# Fitting a Helical Minibinder to a Greasy Strand Surface with a Charged Rim on FdhD

The target is the bacterial sulfurtransferase FdhD, a protein needed to make active formate dehydrogenase. The site poses a mixed chemical problem. Its strands offer a broad hydrophobic surface, which rewards oily side chains that fit closely. Around that surface lie charged loops, where lysines sit near acidic residues, so a charge that suits one spot may be repelled a short distance away. A binder has to cover the first region and match the second.

Structures and outcomes alike are computed, not measured: each change in binding reflects how a structure prediction model rates that variant's interface.

Target sequence: MSTGGIHSVALCDKKDILVFKEDISRNNAIDKLFGECILKDIPTEERMVVTSCRISSEVLLKVAKKNIPILISKSAPTNLAVRLADDLRITLIGFVREKRMNIYTNEWRVI

Starting binder sequence: MSKVLEIIEELVEKLKKGEITPEEFAEEASDAVDALKEEIGDANSRLTFSLEPLQAIFFFNMELGKGDPKEAAEDFKEGLAKAIKEYQ

Predicted starting complex, target first:
């Protein structure tokens, strides 16, 4: 989504969006997401993060720190991000515009 | 706005009746969502952005999470209605 460089991030379960944040900065969006989780005592374990952003190592480390096993991005990950997600035991999924998902790491969690 | 919900409701009913496949539902639902995004444009960016995680949850349940396609479609409809109500 190219709407002036705004990035979005959501904490989700299998049914609903639980927390939804936007920011011009990718890292600020995720920090705001987890900040609300802390302030409102929203559990993050066993949840999914869905983001409009390309996945960086910083985002992956933050997601791993919250014990979130599944990270879905609209953008394809870099090779570095794939290797890091594999090591962190995060299932990294690409959400392609034409309604297909690609599982890049730890597919055993969802297949 | 309410037109997209009518379209999705009809698609859910067709899926439940076996008149369309889960793949056909996904394609037609995505087309309806794309039309909604085009209609909204920049007028409501928060609603537009909320559609992406809703679609991701749906595709996850349909393709990867071993979920029931009919239940996933119903949950998507409910999530869309909720997002429209909350962010409109």
């Amino acid at each position: 989504m190219s709407t002036g460089g705004i990035h979005s991030v959501a904490l989700c379960d299998k049914k609903d969006i639980l927390v939804f944040k936007e920011d011009i900065s990718r890292n600020n969006a995720i920090d705001k997401l987890f900040g609300e989780c802390i302030l409102k005592d929203i559990p993050t374990e066993e949840r999914m993060v869905v983001t409009s952003c390309r996945i960086s190592s910083e985002v992956l480390l933050k997601v791993a720190k919250k014990n979130i096993p599944i990270l879905i991005s609209k953008s394809a990950p870099t090779n570095l991000a794939v290797r890091l997600a594999d090591d962190l035991r995060i299932t990294l999924i690409g959400f392609v515009r034409e309604k297909r998902m690609n599982i890049y790491t730890n597919e055993w969690r969802v297949i | 706005m309410s037109k997209v919900l009518e379209i999705i409701e009809e698609l859910v009913e067709k899926l439940k009746k076996g008149e369309i496949t889960p793949e056909e539902f996904a394609e037609e639902a995505s087309d309806a969502v794309d039309a909604l995004k085009e209609e909204i444009g920049d007028a409501n960016s928060r609603l537009t952005f909320s559609l992406e995680p809703l679609q991701a949850i749906f595709f996850f349940n349909m393709e990867l999470g071993k979920g029931d396609p009919k239940e996933a479609a119903e949950d998507f409809k409910e999530g869309l209605a909720k997002a429209i109500k909350e962010y409109q």

The binder is an 88-residue helical minibinder. Its helix 3 supplies most of the interface. Binder residues F60 and L64 cover the target's hydrophobic strands, I57 reaches the target loop from K14 to D16, and R46 and E52 form salt bridges with the target's E22 and K74. Helices 2 and 4 touch the edges. Each variant below is compared with the baseline, meaning the best design so far.

## R46H + N61H + L64I

Here the binder carries R46H + N61H + L64I, all on helix 3, and it is predicted to underperform the baseline in binding the target. The baseline stays as it is. At the start, R46 packs against the target's F20 and E22, hydrogen-bonds to the backbone of F20 and forms a salt bridge with E22. H46 keeps only the F20 packing. H61 still hydrogen-bonds to the backbone of the target's K14, and I64 touches the same four target residues as L64: I93, M101, I103 and V110. The lost salt bridge may explain the drop, though the three swaps were made together.

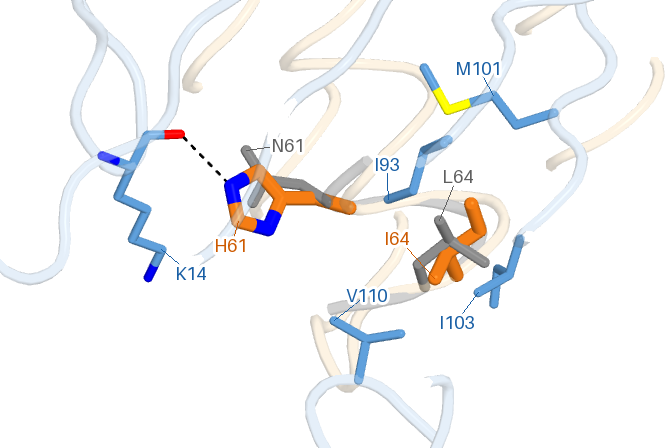
L64I and N61H, with the old side chains in gray, the new ones in orange and the target's K14, I93, M101, I103 and V110 in blue. In every panel, a dashed line is a polar contact in that particular model; the text goes by what most predictions agree on, which may be fewer bonds.

## L64F + G79A + K82R

With L64F + G79A + K82R in place, predicted affinity goes up, and this variant becomes the new baseline. On helix 3, F64 packs on the target's M101, I103 and V110, giving up I93. On helix 4, G79 had no steady contact, while A79 packs on the target's D16. K82 hardly reached D16, and R82 now forms a salt bridge with it. A plausible reading is that the larger aromatic ring suits the oily surface while the arginine answers an exposed acid, but no variant here separates the three.

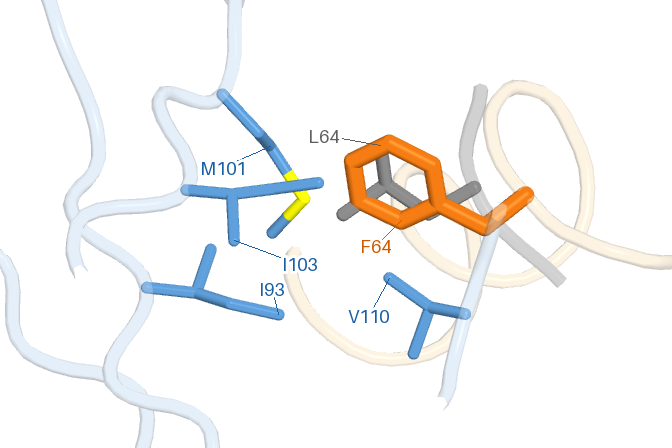
L64F beside the target's I93, M101, I103 and V110.

## E38R + I57V + Y87M

In the E38R + I57V + Y87M variant, recognition of the target is predicted to be far poorer, so the baseline is kept. I57, on helix 3, packs on the target's C12, K14, K15 and D16. The shorter V57 keeps C12 and K14, picks up M48, and loses K15 and D16. At the edges, E38 on helix 2 and Y87 on helix 4 made only marginal contacts, and their replacements make none that hold. R46 also loses its hydrogen bond to the backbone of the target's F20. Valine's smaller size probably leaves the loop less well covered.

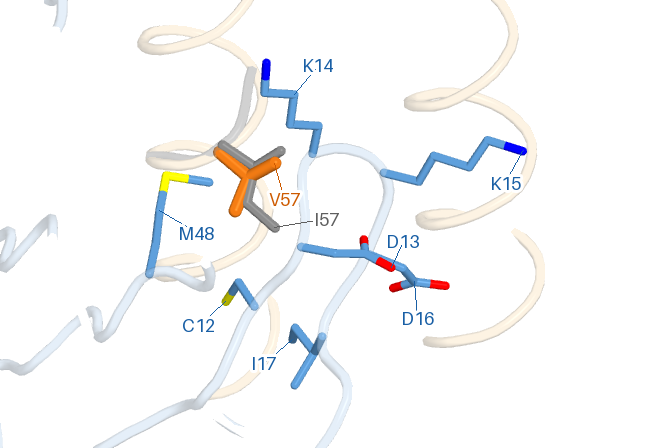
I57V beside the target's C12, D13, K14, K15, D16, I17 and M48.

## S50A + P53V + E63R

Now the binder carries S50A + P53V + E63R, three helix 3 swaps, and it is predicted to outperform the baseline in binding the target. It becomes the new baseline. S50 packed on the target's F20, whereas A50 makes only slight contact there. P53 covered the target's A10, I17, F20 and V50; V53 keeps A10, I17 and V50 and exchanges F20 for C12. E63 hardly met M101, while R63 hydrogen-bonds to that residue's backbone. Nearby, F49 gains packing on the target's S8 and V9. Valine is a natural match for this oily patch, though the credit cannot be divided among the swaps.

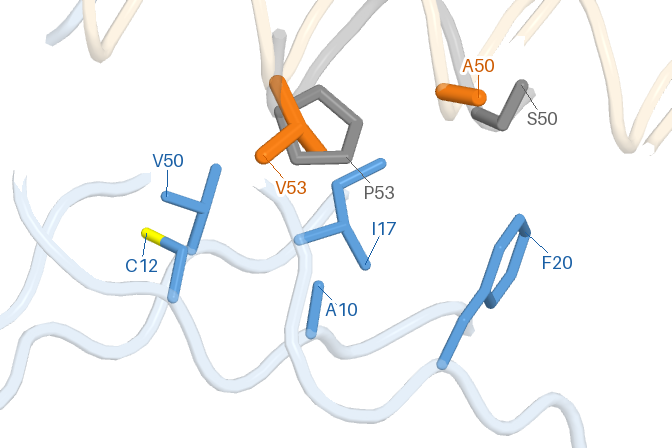
P53V and S50A beside the target's A10, C12, I17, F20 and V50.

## E27D + E28L + F60L

With E27D + E28L + F60L, predicted affinity stays about level, and the baseline does not change. On helix 2, D27 packs on the target's K99, which E27 only grazed, and position 28 has no steady contact before or after. The striking swap is on helix 3: F60 packs on the target's M48, I70, I93, M101 and V110, and L60 keeps only M101. The hydrogen bond from R63 to the backbone of M101 goes too. New packing by F49 on the target's V50 and by F64 on I111 may compensate, but the contacts alone do not explain so even a result.

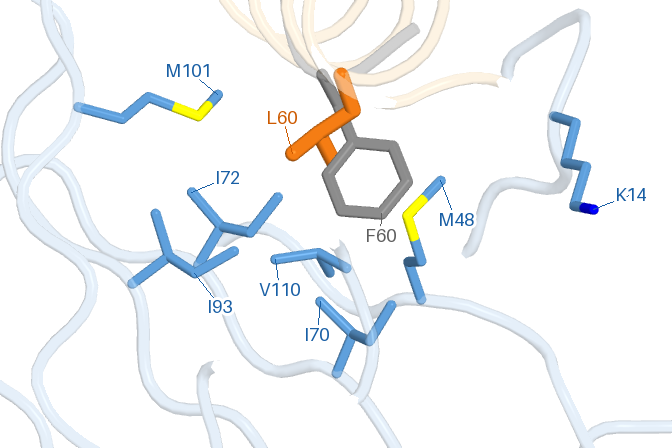
F60L beside the target's K14, M48, I70, I72, I93, M101 and V110.

## V12T + A56I + F60L

In the V12T + A56I + F60L variant, recognition of the target is predicted to be about as good as before, and the baseline carries on unchanged. Position 12, on helix 1, has no steady contact with either residue. On helix 3, A56 packs on the target's F95, while I56 turns to I72 and V96. L60 again keeps only M101 from the set that F60 covers. V53 loses the target's A10, and R63 loses its hydrogen bond to the backbone of M101. The added bulk of I56 may offset some of this, which would be in keeping with an oily surface.

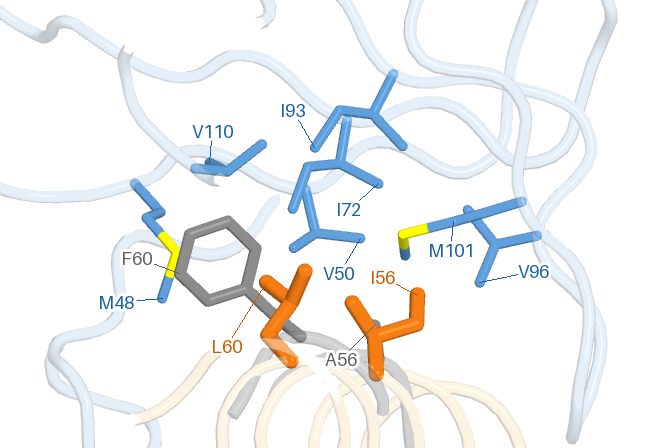
F60L and A56I beside the target's M48, V50, I72, I93, V96, M101 and V110.

## D34T + R46K + A79L

This binder carries D34T + R46K + A79L, and it is predicted to fall far short of the baseline in binding the target. The baseline remains. K46, on helix 3, still packs on the target's F20 and E22, but the salt bridge to E22 is gone even though lysine is also positive. L79, on helix 4, packs on the target's D16 just as A79 does, while the neighboring I57 loses K15 and D16. D34, on helix 2, only grazed K99, and T34 does not hold it. One likely cause is that leucine is too large for position 79 and disturbs the loop contacts.

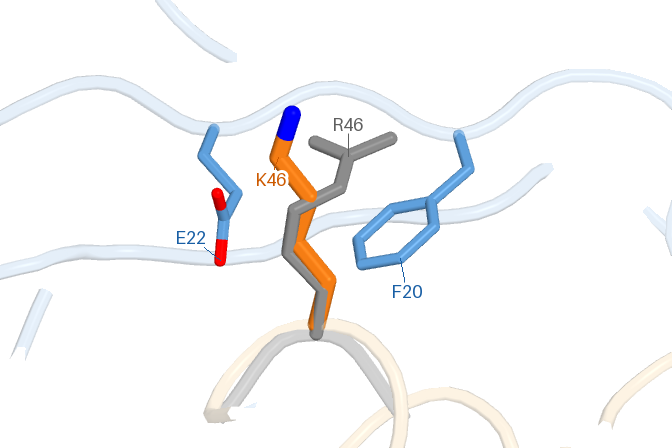
R46K beside the target's F20 and E22.

## I57E + F59M + F60Y

With I57E + F59M + F60Y, all on helix 3, predicted affinity drops sharply, and the baseline is retained. E57 makes plenty of contacts: it packs on the target's K14, K15, D16 and M48 and hydrogen-bonds to the backbone of K15 and D16. But it loses C12 and sits close to D13, another negative charge. M59 keeps K99 and M101 but not F95, and Y60 touches everything F60 did. Repulsion between E57 and the target's D13 is a reasonable suspect, and it shows that more hydrogen bonds need not mean a better predicted interface.

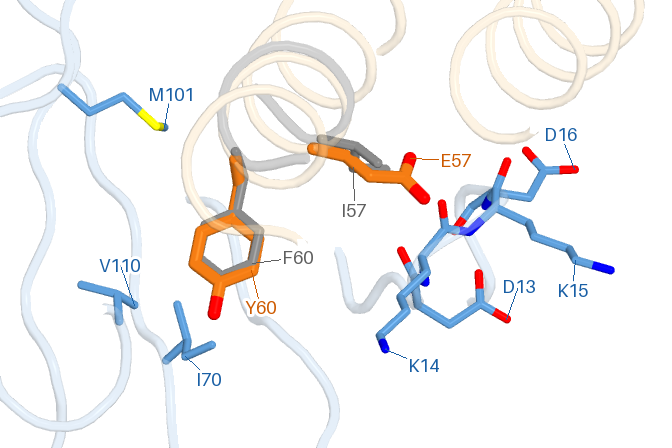
I57E and F60Y beside the target's D13, K14, K15, D16, I70, M101 and V110.

## F49V + E52I + Y87D

In the F49V + E52I + Y87D variant, recognition of the target is predicted to be far poorer, and the baseline stands. In the baseline, F49 on helix 3 packs on the target's S8, V9, F20, T51 and S52, E52 pairs with K74 through a salt bridge, and Y87 on helix 4 packs on F20. The model does not place this variant reliably, so its new contacts cannot be read. What can be said is that the swaps remove two aromatic rings and the negative partner of a lysine.

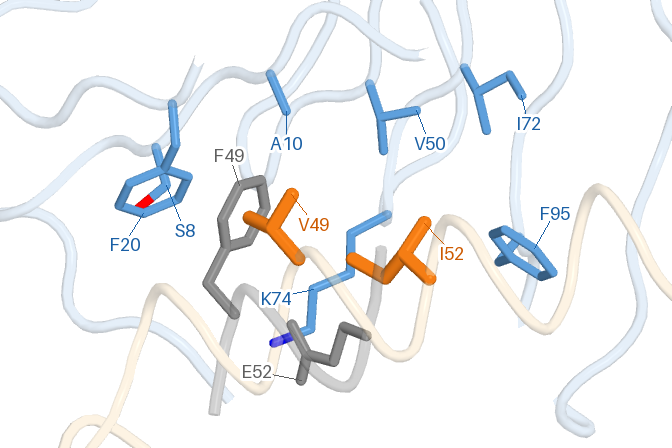
F49V and E52I beside the target's S8, A10, F20, V50, I72, K74 and F95.

## E27D + R46Y + F60Y

The binder with E27D + R46Y + F60Y is predicted to underperform the baseline in binding the target, so the baseline does not move. D27, on helix 2, packs on the target's K99. On helix 3, Y46 still packs on the target's F20 and E22 but cannot form the salt bridge that R46 has with E22. Y60 matches the contacts of F60 on M48, I70, I93, M101 and V110, while V53 loses C12. The missing charge at position 46 is the clearest difference, and a polar hydroxyl among oily residues at position 60 may add to it.

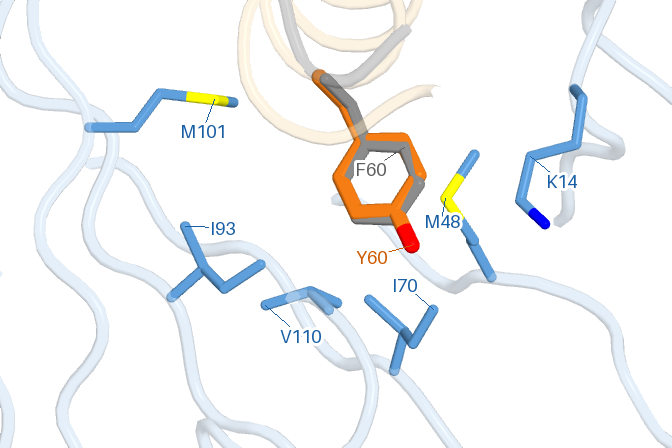
F60Y beside the target's K14, M48, I70, I93, M101 and V110.

## R46N + V53Y + N61Y

With R46N + V53Y + N61Y on helix 3, predicted affinity falls a long way, and the baseline is unchanged. The baseline has R46 in its salt bridge with the target's E22, V53 packed among A10, C12, I17 and V50, and N61 hydrogen-bonded to the backbone of K14. The predicted placement of this variant is too uncertain to say what replaces them. Tyrosine is much larger than valine, so crowding at position 53 is one possible cause.

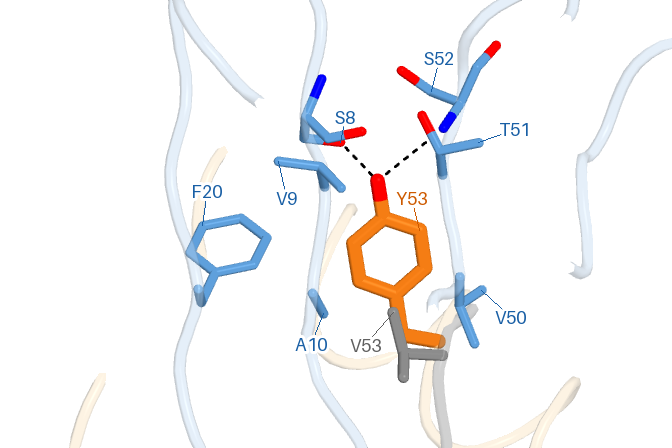
V53Y beside the target's S8, V9, A10, F20, V50, T51 and S52.

## E52D + A79F + R82N

In the E52D + A79F + R82N variant, recognition of the target is predicted to be far poorer, and the baseline holds. D52, on helix 3, keeps both the packing and the salt bridge with the target's K74. On helix 4, F79 spreads over K15, D16 and I17, more of the target than A79 touches, and N82 replaces the salt bridge to D16 with a hydrogen bond. Meanwhile V53 loses A10, L54 loses I17 and I57 loses K15. The bulky ring at position 79 may be gaining its contacts at the expense of these neighbors.

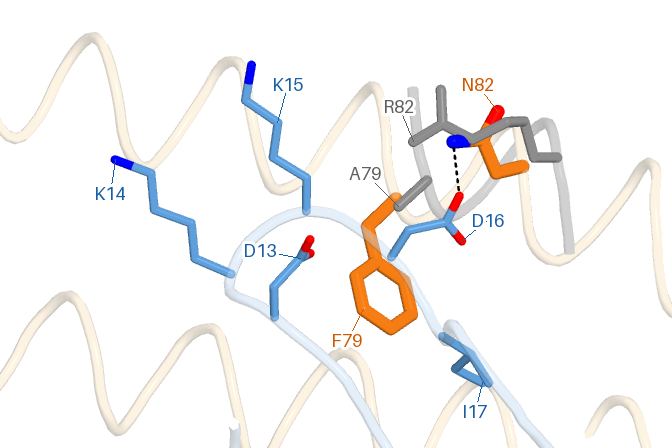
A79F and R82N beside the target's D13, K14, K15, D16 and I17.

## F64L + D75E + R82K

This binder carries F64L + D75E + R82K, and it is predicted to do far worse than the baseline in binding the target. The baseline is kept. L64, on helix 3, packs on the target's V110 but no longer on I103. On helix 4, E75 adds a salt bridge to the K15 packing that D75 already had, and K82 keeps the salt bridge with D16. F60 loses its packing on M101, and R63 its hydrogen bond to that residue's backbone. Since the charged pairs survive, the smaller side chain at position 64 is the likelier weakness.

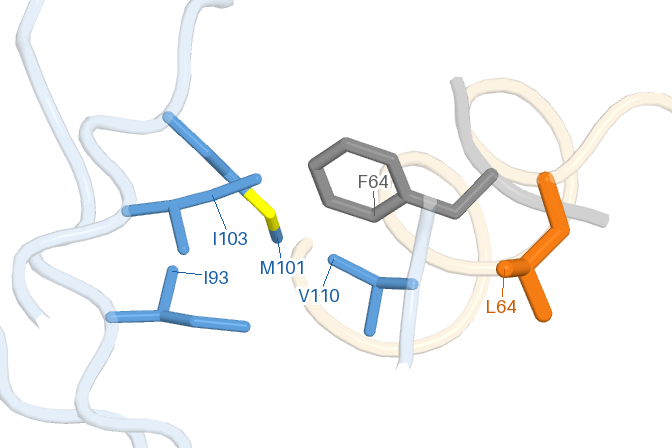
F64L beside the target's I93, M101, I103 and V110.

## S30W + N61Q + A79N

With S30W + N61Q + A79N, predicted affinity goes down, and the baseline stays put. W30, on helix 2, leaves the target's K99 and packs on F95. Q61, on helix 3, packs on K14 but loses the hydrogen bond that N61 makes to its backbone. N79, on helix 4, keeps D16 and adds a hydrogen bond to the backbone of K15. Around the target's M101, F60 loses its packing and R63 its hydrogen bond, and F59 lets go of K99. The large tryptophan may be shifting its surroundings, though the swaps cannot be separated.

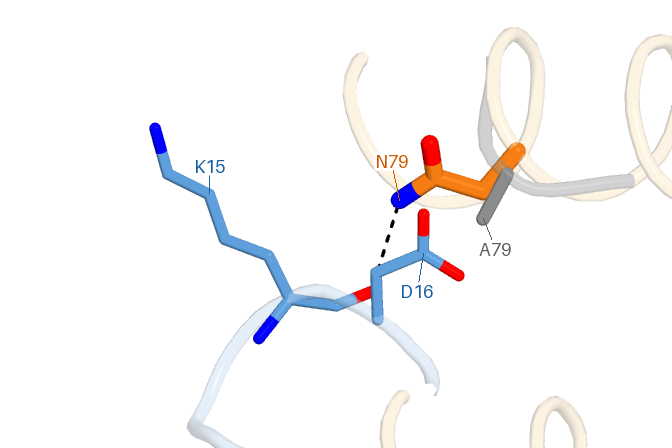
A79N beside the target's K15 and D16.

## D34Y + R46I + L54F

In the D34Y + R46I + L54F variant, recognition of the target is predicted to be far poorer, and the baseline goes forward as before. I46, on helix 3, packs on the target's F20 but has no charge to offer E22. F54 packs on D16 as well as the I17 that L54 touches, while V53 loses A10 and C12 and A79 loses D16. On helix 2, Y34 only brushes the target's E98. That same glutamate now pairs with the binder's K37 but lies close to its E52, a like charge. Losing the positive charge at position 46 probably matters here.

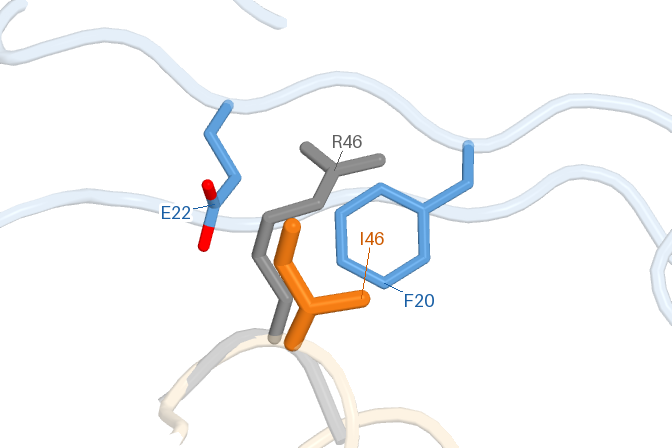
R46I beside the target's F20 and E22.

## E27S + R46Q + L54M

The binder with E27S + R46Q + L54M is predicted to underperform the baseline in binding the target, which leaves the baseline in place. S27, on helix 2, grazes the target's K99 much as E27 did. On helix 3, Q46 packs on F20 and hydrogen-bonds to E22, a neutral stand-in for the salt bridge of R46. M54 reaches D16 as well as I17, while A79 loses D16. A hydrogen bond without the charge is probably a weaker answer to the target's glutamate.

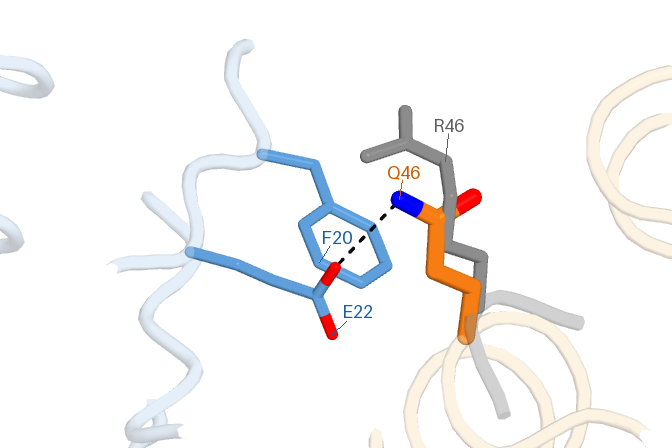
R46Q beside the target's F20 and E22.

## R63I + A79G + R82E

With R63I + A79G + R82E, predicted affinity declines, and the baseline is not replaced. I63, on helix 3, packs on the target's M101 but gives up the hydrogen bond to its backbone. On helix 4, G79 has no steady contact, and E82 puts a negative charge near the target's D16, where R82 formed a salt bridge. R46 also loses its packing on E22. Like charges facing each other at position 82 offer the simplest explanation, with the other two losses possibly contributing.

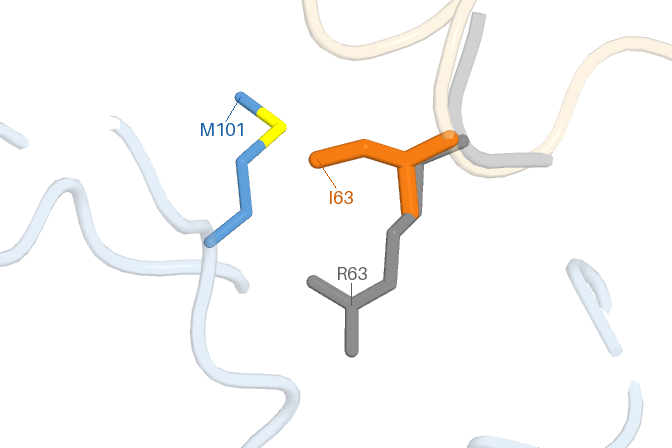
R63I beside the target's M101.

## The best design

The best design is the baseline set by S50A + P53V + E63R, built on L64F + G79A + K82R. Its predicted binding is far better than that of the starting design, and its interface is modelled with confidence.

Final binder sequence: MSKVLEIIEELVEKLKKGEITPEEFAEEASDAVDALKEEIGDANSRLTFALEVLQAIFFFNMRFGKGDPKEAAEDFKEALARAIKEYQ

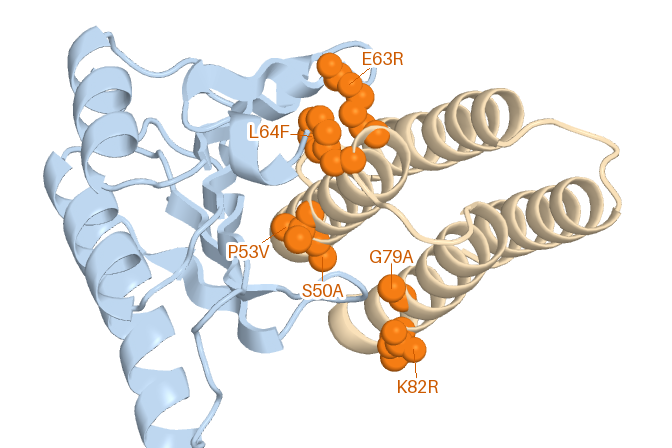
The whole final complex, with the target in pale blue, the binder in pale orange and the side chains that differ from the start as orange spheres.

## What this target wants from a binder

The predictions favor a helix 3 that is oily at its center and charged where the target is charged. Because swaps always came in groups, these lessons are tendencies, not proofs.

Over the target's strands, position 64 favors phenylalanine: it arrived in a better variant, and returning to leucine accompanied a large loss. Position 60 is less clear. Leucine held level twice despite fewer contacts, while tyrosine appeared only in poorer variants. Position 53 favors a compact valine over the bulk of tyrosine. Position 57 favors isoleucine, since both shorter valine and charged glutamate came with large losses.

At the rim, arginine at position 46 suits the target's F20 and E22. Six replacements, lysine included, all accompanied poorer predictions. Position 82 also favors arginine, facing the target's D16, and a negative charge there is best avoided. At position 52, glutamate pairs with K74; even aspartate, which keeps that pairing, came with a large loss, for reasons the contacts do not settle. Asparagine at 61 and arginine at 63 offer hydrogen bonds to the target's backbone, at K14 and M101, and no replacement tried at either did better.

Where helix 4 passes D16, position 79 favors small alanine. Glycine, asparagine, leucine and phenylalanine all came with poorer predictions, even where they kept or added contacts. That is the broader caution: at this site a longer list of contacts does not ensure a better predicted binder. The predictions favor side chains that fit their own spot without disturbing their neighbors.